# A nanobody against glutaredoxin, one side chain at a time

The starting design is a 124-residue nanobody that sits against helices and loops of its target, a glutaredoxin from Alphaproteobacteria.

Target sequence: MEIDIYTSPLCGFCTIAKNLLIKKGVDFNEFDVLKDPSLKPIMVERANGAKTVPQIFINEQHIGGWEQLFGLDQIGKLDEILIKK

Starting nanobody: QVKLEESGGGLVQAGGSLRLSCAASERIPGIRAMAWFRQAPGAEREFVAVISWSGGLTYYADSVKGRFTISRDNAKVTVYLQMNNLKREDTAVYFCAVEAPIGDGDLLFGFAYWGQGTQVTVSS

The two are predicted to dock like this:
Amino acid sequence: MEIDIYTSPLCGFCTIAKNLLIKKGVDFNEFDVLKDPSLKPIMVERANGAKTVPQIFINEQHIGGWEQLFGLDQIGKLDEILIKK
Amino acid sequence: QVKLEESGGGLVQAGGSLRLSCAASERIPGIRAMAWFRQAPGAEREFVAVISWSGGLTYYADSVKGRFTISRDNAKVTVYLQMNNLKREDTAVYFCAVEAPIGDGDLLFGFAYWGQGTQVTVSS
């Protein structure tokens, strides 16, 4: 299972999203778009134009930002996604 | 200059309820969400609840899920926290915060504005 999260250091919801993934017991790859600005156009293209952090991808599928991730967790769908790999 | 003003805190017996409000003094361009955090004596500030500004999506810390309800009034730029079945562990200063731009460009979102906090004390 590959989990990618695009972040920046000043992003409060990036921290909360990472903490959610840690609580689920999964590993993830973090891409800091402020530390490496070349990551921004890559994130935007992968995210179909979304320009804000965080952006979360699971097995190359765009989940969305913190709202989409938290929404999935709230309805119990995130655990199903994370179990399936 | 944007100010966030919390109200509704106070002393309450365990099992009781309180309703917090937090109002912004003016519109906040680029606002994405309003949230509540809390800080107990000797502890780090911890997340409590958030509501998204455009879609109204809510999310809660596990410790308050089922007992607290966050809501908003977009026209008043105001967030509320209904706190039911309060426990001694809920004793803390409660802060509201606004997620909005914190620099130039769309990528720099964070908790740009914070209230001064309102004390909630739950007695046994």

Numbering runs sequentially along each chain and follows no antibody scheme. All three of the binder's complementarity-determining regions (CDRs) converge on target Phe13 and Trp66. CDR2 also meets target Glu67, Phe70 and Asp73, while CDR3 reaches the target loops bearing Leu10, Val33 and Thr52. From the binder's framework, Phe47 rests on target Ile16, and Asp62 forms a salt bridge with target Lys23.

Every complex here is a computed model, and every outcome is a prediction drawn from those models, not a measurement. Each mutant is made from and compared with the parent sequence, the best design so far.

## Around target Phe13 and Trp66

Glu99→Asp shortens a CDR3 side chain that lies against target Phe13 and hydrogen-bonds to Trp66. The replacement is predicted to be tolerated, with no clear change, and the parent sequence stays. Binder Asp99 keeps the Phe13 contact but loses the hydrogen bond, suggesting that this bond contributes little.

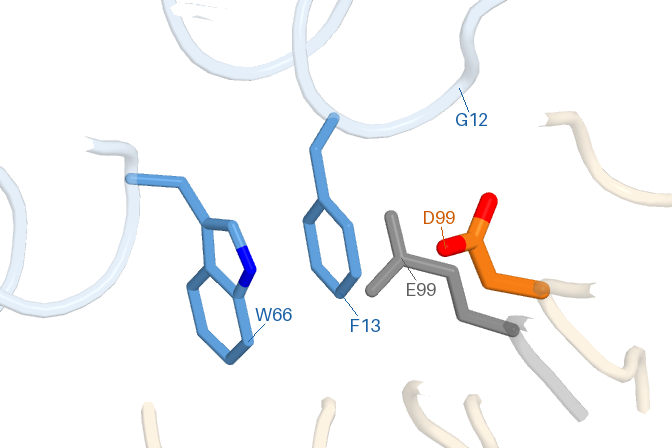
Glu99→Asp beside target Gly12, Phe13 and Trp66, with the old side chain gray, the new one orange and target residues blue. Each close-up shows one of several predicted models, with close polar atoms joined by dashes; the description keeps to bonds found in a majority of the models.

Phe111→Tyr adds a hydroxyl to the CDR3 ring covering target Gly12, Phe13 and Ile16. Predicted affinity is lower. The mutant cannot be placed reliably, but a hydroxyl may be costly on this nonpolar patch, since burying one strips away its water partners.

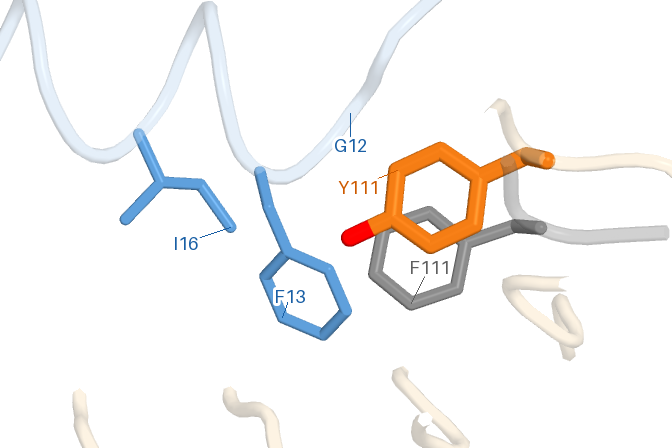
Phe111→Tyr with target Gly12, Phe13 and Ile16.

In CDR2, Val50→Tyr enlarges a residue touching target Phe13 and Trp66. This mutant scores far below the parent sequence. Its binding geometry is uncertain; plausibly, a space suited to valine cannot hold a phenol ring.

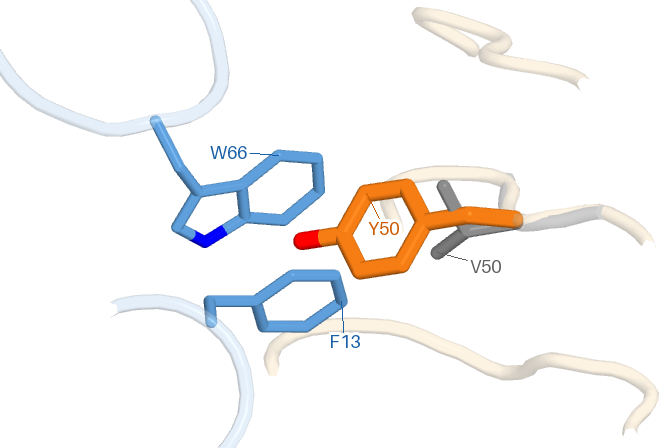
Val50→Tyr, overlaid on the parent's pose, near target Phe13 and Trp66.

## CDR2 and the helix carrying target Glu67

Ser52→Asp changes a binder residue that contacts and hydrogen-bonds to target Glu67. It is predicted to be damaging. No dependable arrangement emerges, though aspartate would trade a hydrogen-bond donor for a negative charge beside another carboxylate.

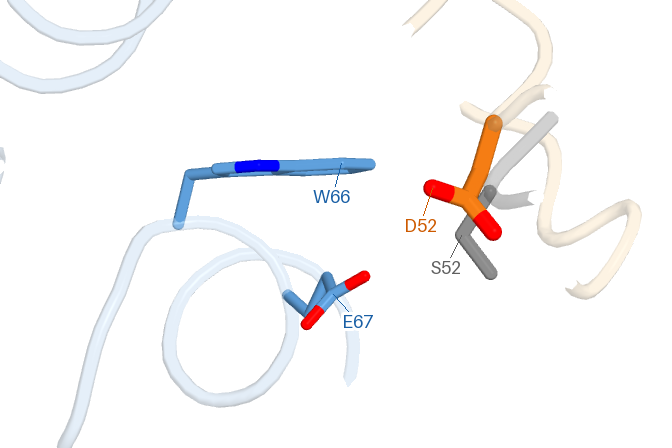
Ser52→Asp with target Trp66 and Glu67.

Ser52→Asn and Phe111→Trp together enlarge the binder's partner for target Glu67 and its ring over target Gly12, Phe13 and Ile16. The pair underperforms in silico. Either side chain could crowd its site, but the model is inconclusive and their effects cannot be separated.

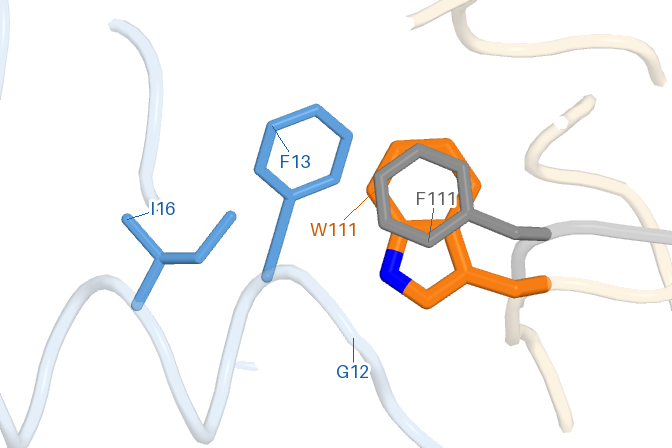
Phe111→Trp with target Gly12, Phe13 and Ile16.

Binder Tyr59 leans on target Phe70 and Asp73 and hydrogen-bonds to the latter. With Tyr59→Leu, predicted affinity is much lower. The new contacts are unresolved, but leucine has neither a broad ring nor a side-chain donor, and both may matter here.

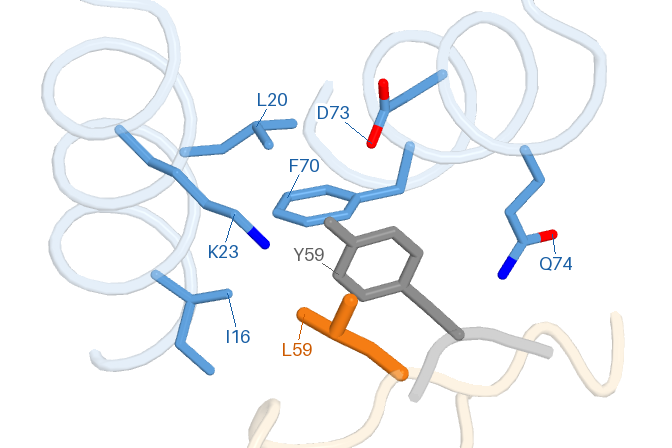
Tyr59→Leu among target residues including Phe70 and Asp73.

## CDR3 and its neighbors in the other binder loops

Leu57→Arg alters a CDR2 residue that only grazes target Glu67 and Gly71. It comes with Leu107→Ile in CDR3, where leucine nestles against target Val33, Lys40 and Thr52. The mutant scores below the parent sequence and has no trustworthy placement. Arginine might be expected to suit a nearby glutamate, and isoleucine merely shifts a branch, so the combination shows that reasonable-looking chemistry can still fail. Neither replacement can be blamed alone.

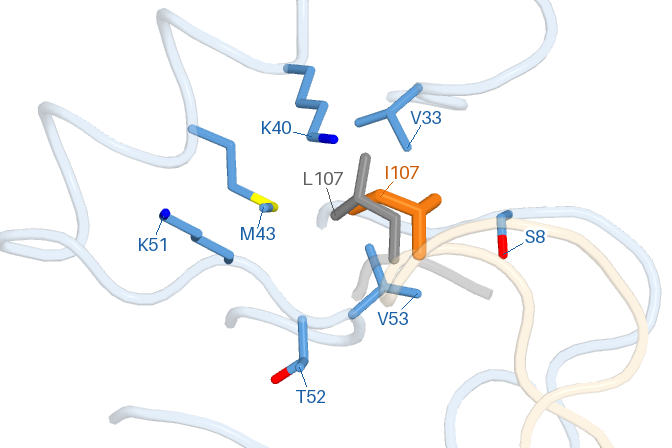
Leu107→Ile among target residues including Val33, Lys40 and Thr52.

Glu99→Phe puts a nonpolar ring where the binder's glutamate touches target Phe13 and bonds to Trp66. The replacement is predicted to be damaging. The model leaves its contacts in doubt, but a ring alone is apparently not enough at this position.

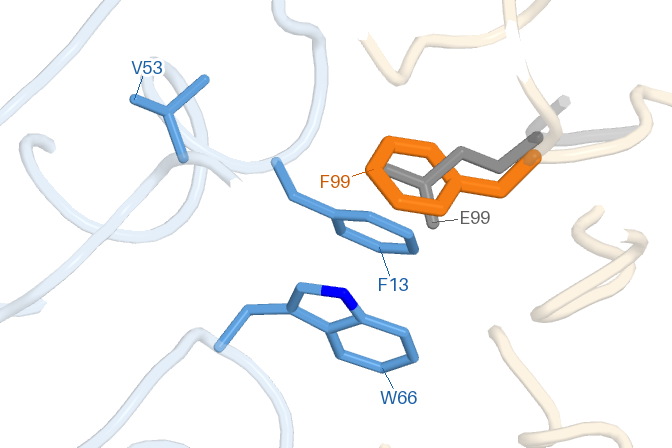
Glu99→Phe with target Phe13, Val53 and Trp66.

Glu99→Tyr changes the same neighbor of target Phe13 and Trp66, accompanied by Ser54→Asp at a CDR2 position with no persistent target contact. This mutant outperforms the parent sequence in silico, and both replacements are carried forward. Binder Tyr99 lies against target Gly12 and Phe13, Asp54 remains unengaged, and binder Phe109 loses touch with target Thr52. The contacts point toward the tyrosine, although a double mutant cannot establish that.

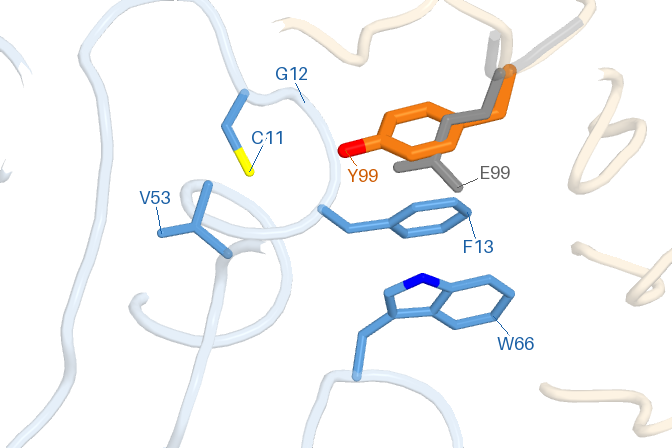
Glu99→Tyr with target Cys11, Gly12, Phe13, Val53 and Trp66.

Tyr99→Glu takes that ring off target Gly12 and Phe13 while retaining binder Asp54. Predicted affinity is lower, which isolates a benefit from tyrosine in this background. Glutamate keeps only Phe13, and new contacts elsewhere, including a hydrogen bond from binder Arg32 to the backbone of target Val53, do not compensate.

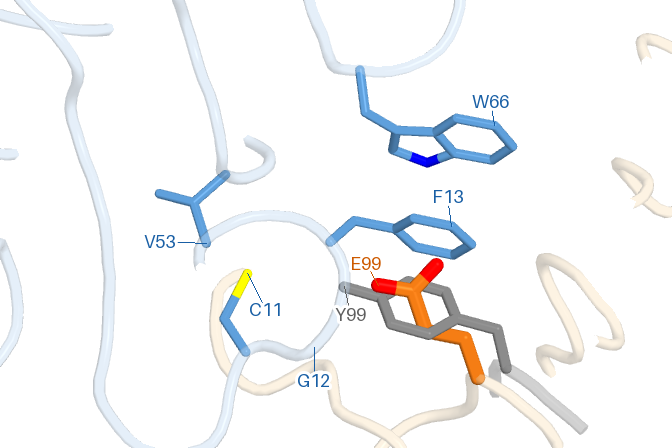
Tyr99→Glu near target Gly12, Phe13 and Trp66.

Tyr99→Val offers target Gly12 and Phe13 a small, branched side chain in place of the ring. It scores far below the parent sequence, without a well-defined complex. Taken with the phenylalanine result, this suggests that the site rewards tyrosine's combination of reach and a polar tip, although no hydrogen bond is identified to explain the hydroxyl's role.

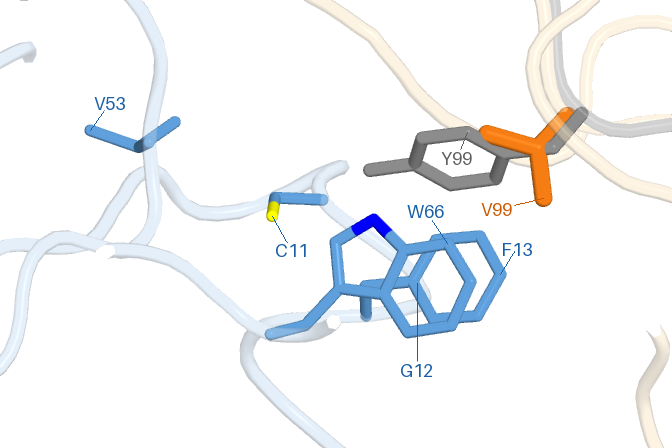
Tyr99→Val near target Gly12, Phe13 and Trp66.

In CDR1, Ala33→Tyr expands a methyl group that meets target Phe13 and Trp66. The mutant underperforms in silico. Tyrosine keeps both partners and adds a hydrogen bond to target Glu67, but binder Tyr59, Tyr99 and Phe111 lose their packing against target Asp73, Gly12 and Ile16, respectively. Binder Asp62 also approaches the like-charged target Asp73. The local gain probably comes at the expense of the wider fit.

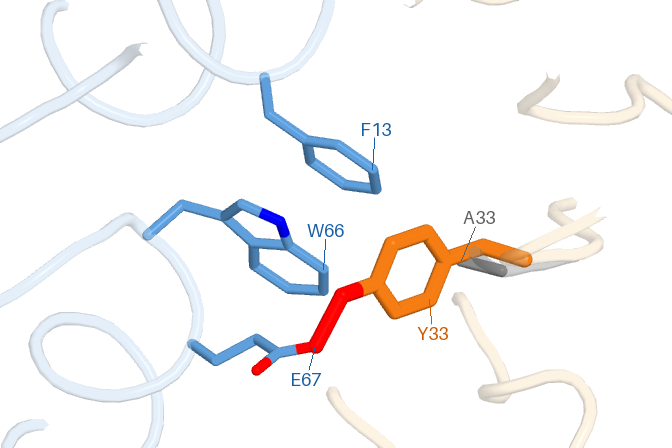
Ala33→Tyr with target Phe13, Trp66 and Glu67.

## CDR3 at the loop carrying target Thr52

Leu107→Trp enlarges a binder residue that, in the current parent sequence, touches target Val33, Lys40, Thr52 and Val53. It is predicted to be advantageous and is kept. Tryptophan contacts target Val33, Lys40 and Lys51, and its flat face likely suits the long hydrocarbon stems of the lysines. Nearby, binder Tyr99, Leu108 and Phe109 pick up target Trp66, Leu10 and Thr52, respectively. These gains appear to outweigh losses that include a salt bridge from binder Asp106 to target Lys40.

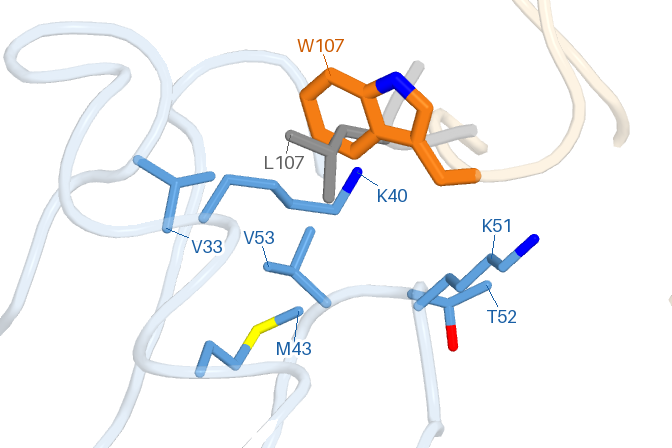
Leu107→Trp with target Val33, Lys40, Met43, Lys51, Thr52 and Val53.

Phe109→Trp and Phe111→Ala redistribute bulk along CDR3, enlarging the ring on target Thr52 and removing the one on target Gly12 and Phe13. Predicted affinity is much lower. Uncovering the Phe13 patch is a plausible cause, but the structure is uncertain and the tryptophan could also contribute.

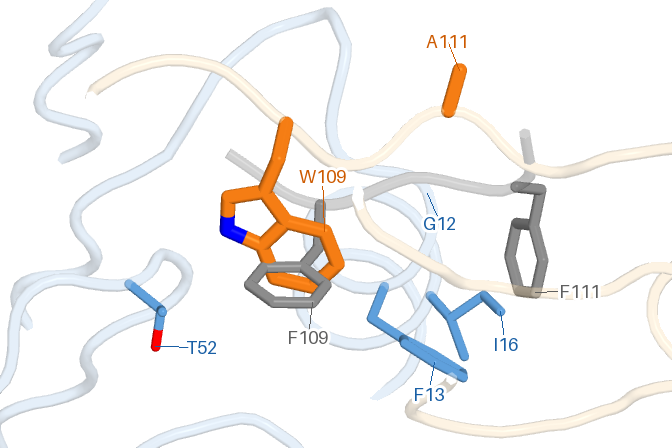
Phe109→Trp and Phe111→Ala, overlaid on the parent's pose, with target Gly12, Phe13, Ile16 and Thr52.

## CDR2 around target Phe70

Tyr59→Trp exchanges the binder ring that rests on target Phe70 and hydrogen-bonds to Asp73. The mutant scores above the parent sequence and takes its place. Tryptophan preserves both interactions and extends to target Ile16 and Leu20. Binder Tyr99 and Phe111 regain target Gly12 and Ile16, while binder Ala33 loses target Phe13. Unlike leucine, the indole offers a donor along with more nonpolar surface, which probably explains the contrast.

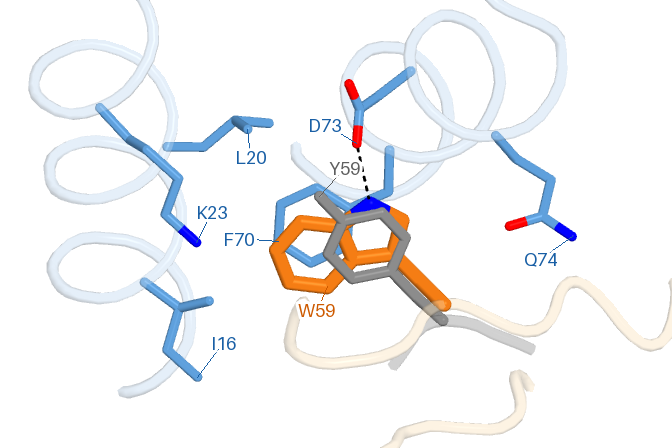
Tyr59→Trp among target residues including Ile16, Leu20, Phe70 and Asp73.

Leu57→His introduces a polar ring where the binder's leucine now lies against target Glu67. It is predicted to be severely damaging. Histidine finds no lasting partner, and binder Trp59 trades target Ile16 and Leu20 for Trp66 and Glu67. Leucine may therefore help hold CDR2 in position, consistent with the earlier loss in the mutant containing Arg57.

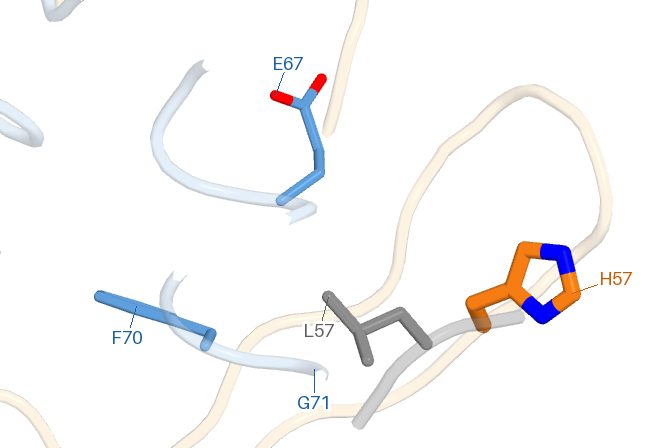
Leu57→His with target Glu67, Phe70 and Gly71.

## The interface as a whole

The best design carries Ser54→Asp, Tyr59→Trp, Glu99→Tyr and Leu107→Trp. It far outperforms the starting nanobody in silico, and its interface is modeled with moderate confidence.

Final nanobody: QVKLEESGGGLVQAGGSLRLSCAASERIPGIRAMAWFRQAPGAEREFVAVISWDGGLTWYADSVKGRFTISRDNAKVTVYLQMNNLKREDTAVYFCAVYAPIGDGDWLFGFAYWGQGTQVTVSS

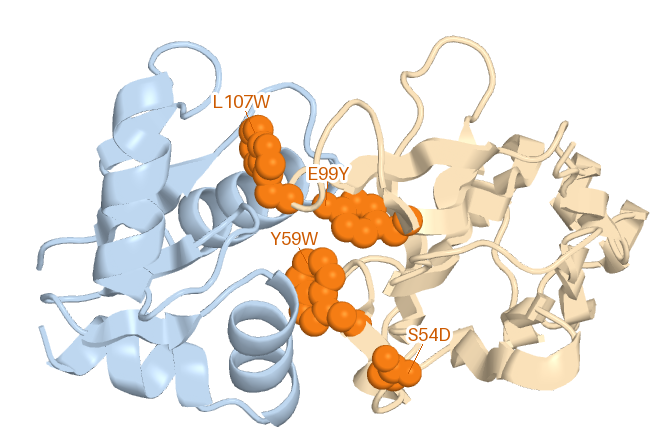
The final complex, with the target pale blue, the binder pale orange and side chains that differ from the start as orange spheres.

The predictions favor large aromatic side chains with a polar group at particular binder positions. Trp59 spans target Ile16, Leu20 and Phe70 while bonding to Asp73; Tyr99 covers target Gly12, Phe13 and Trp66; and Trp107 lies among target Val33, Lys40, Lys51 and Val53. Binder Asp54 has no demonstrated benefit of its own.

Around these anchors, the predictions favor keeping the binder's small Ala33 and Val50, hydroxyl-bearing Ser52, aliphatic Leu57 and nonpolar Phe111. They argue against tyrosine at binder positions 33, 50 and 111, a negative charge at 52, histidine at 57, leucine at 59, and purely nonpolar residues at 99. This target appears to reward added surface where a ring fits without displacing the contacts around it.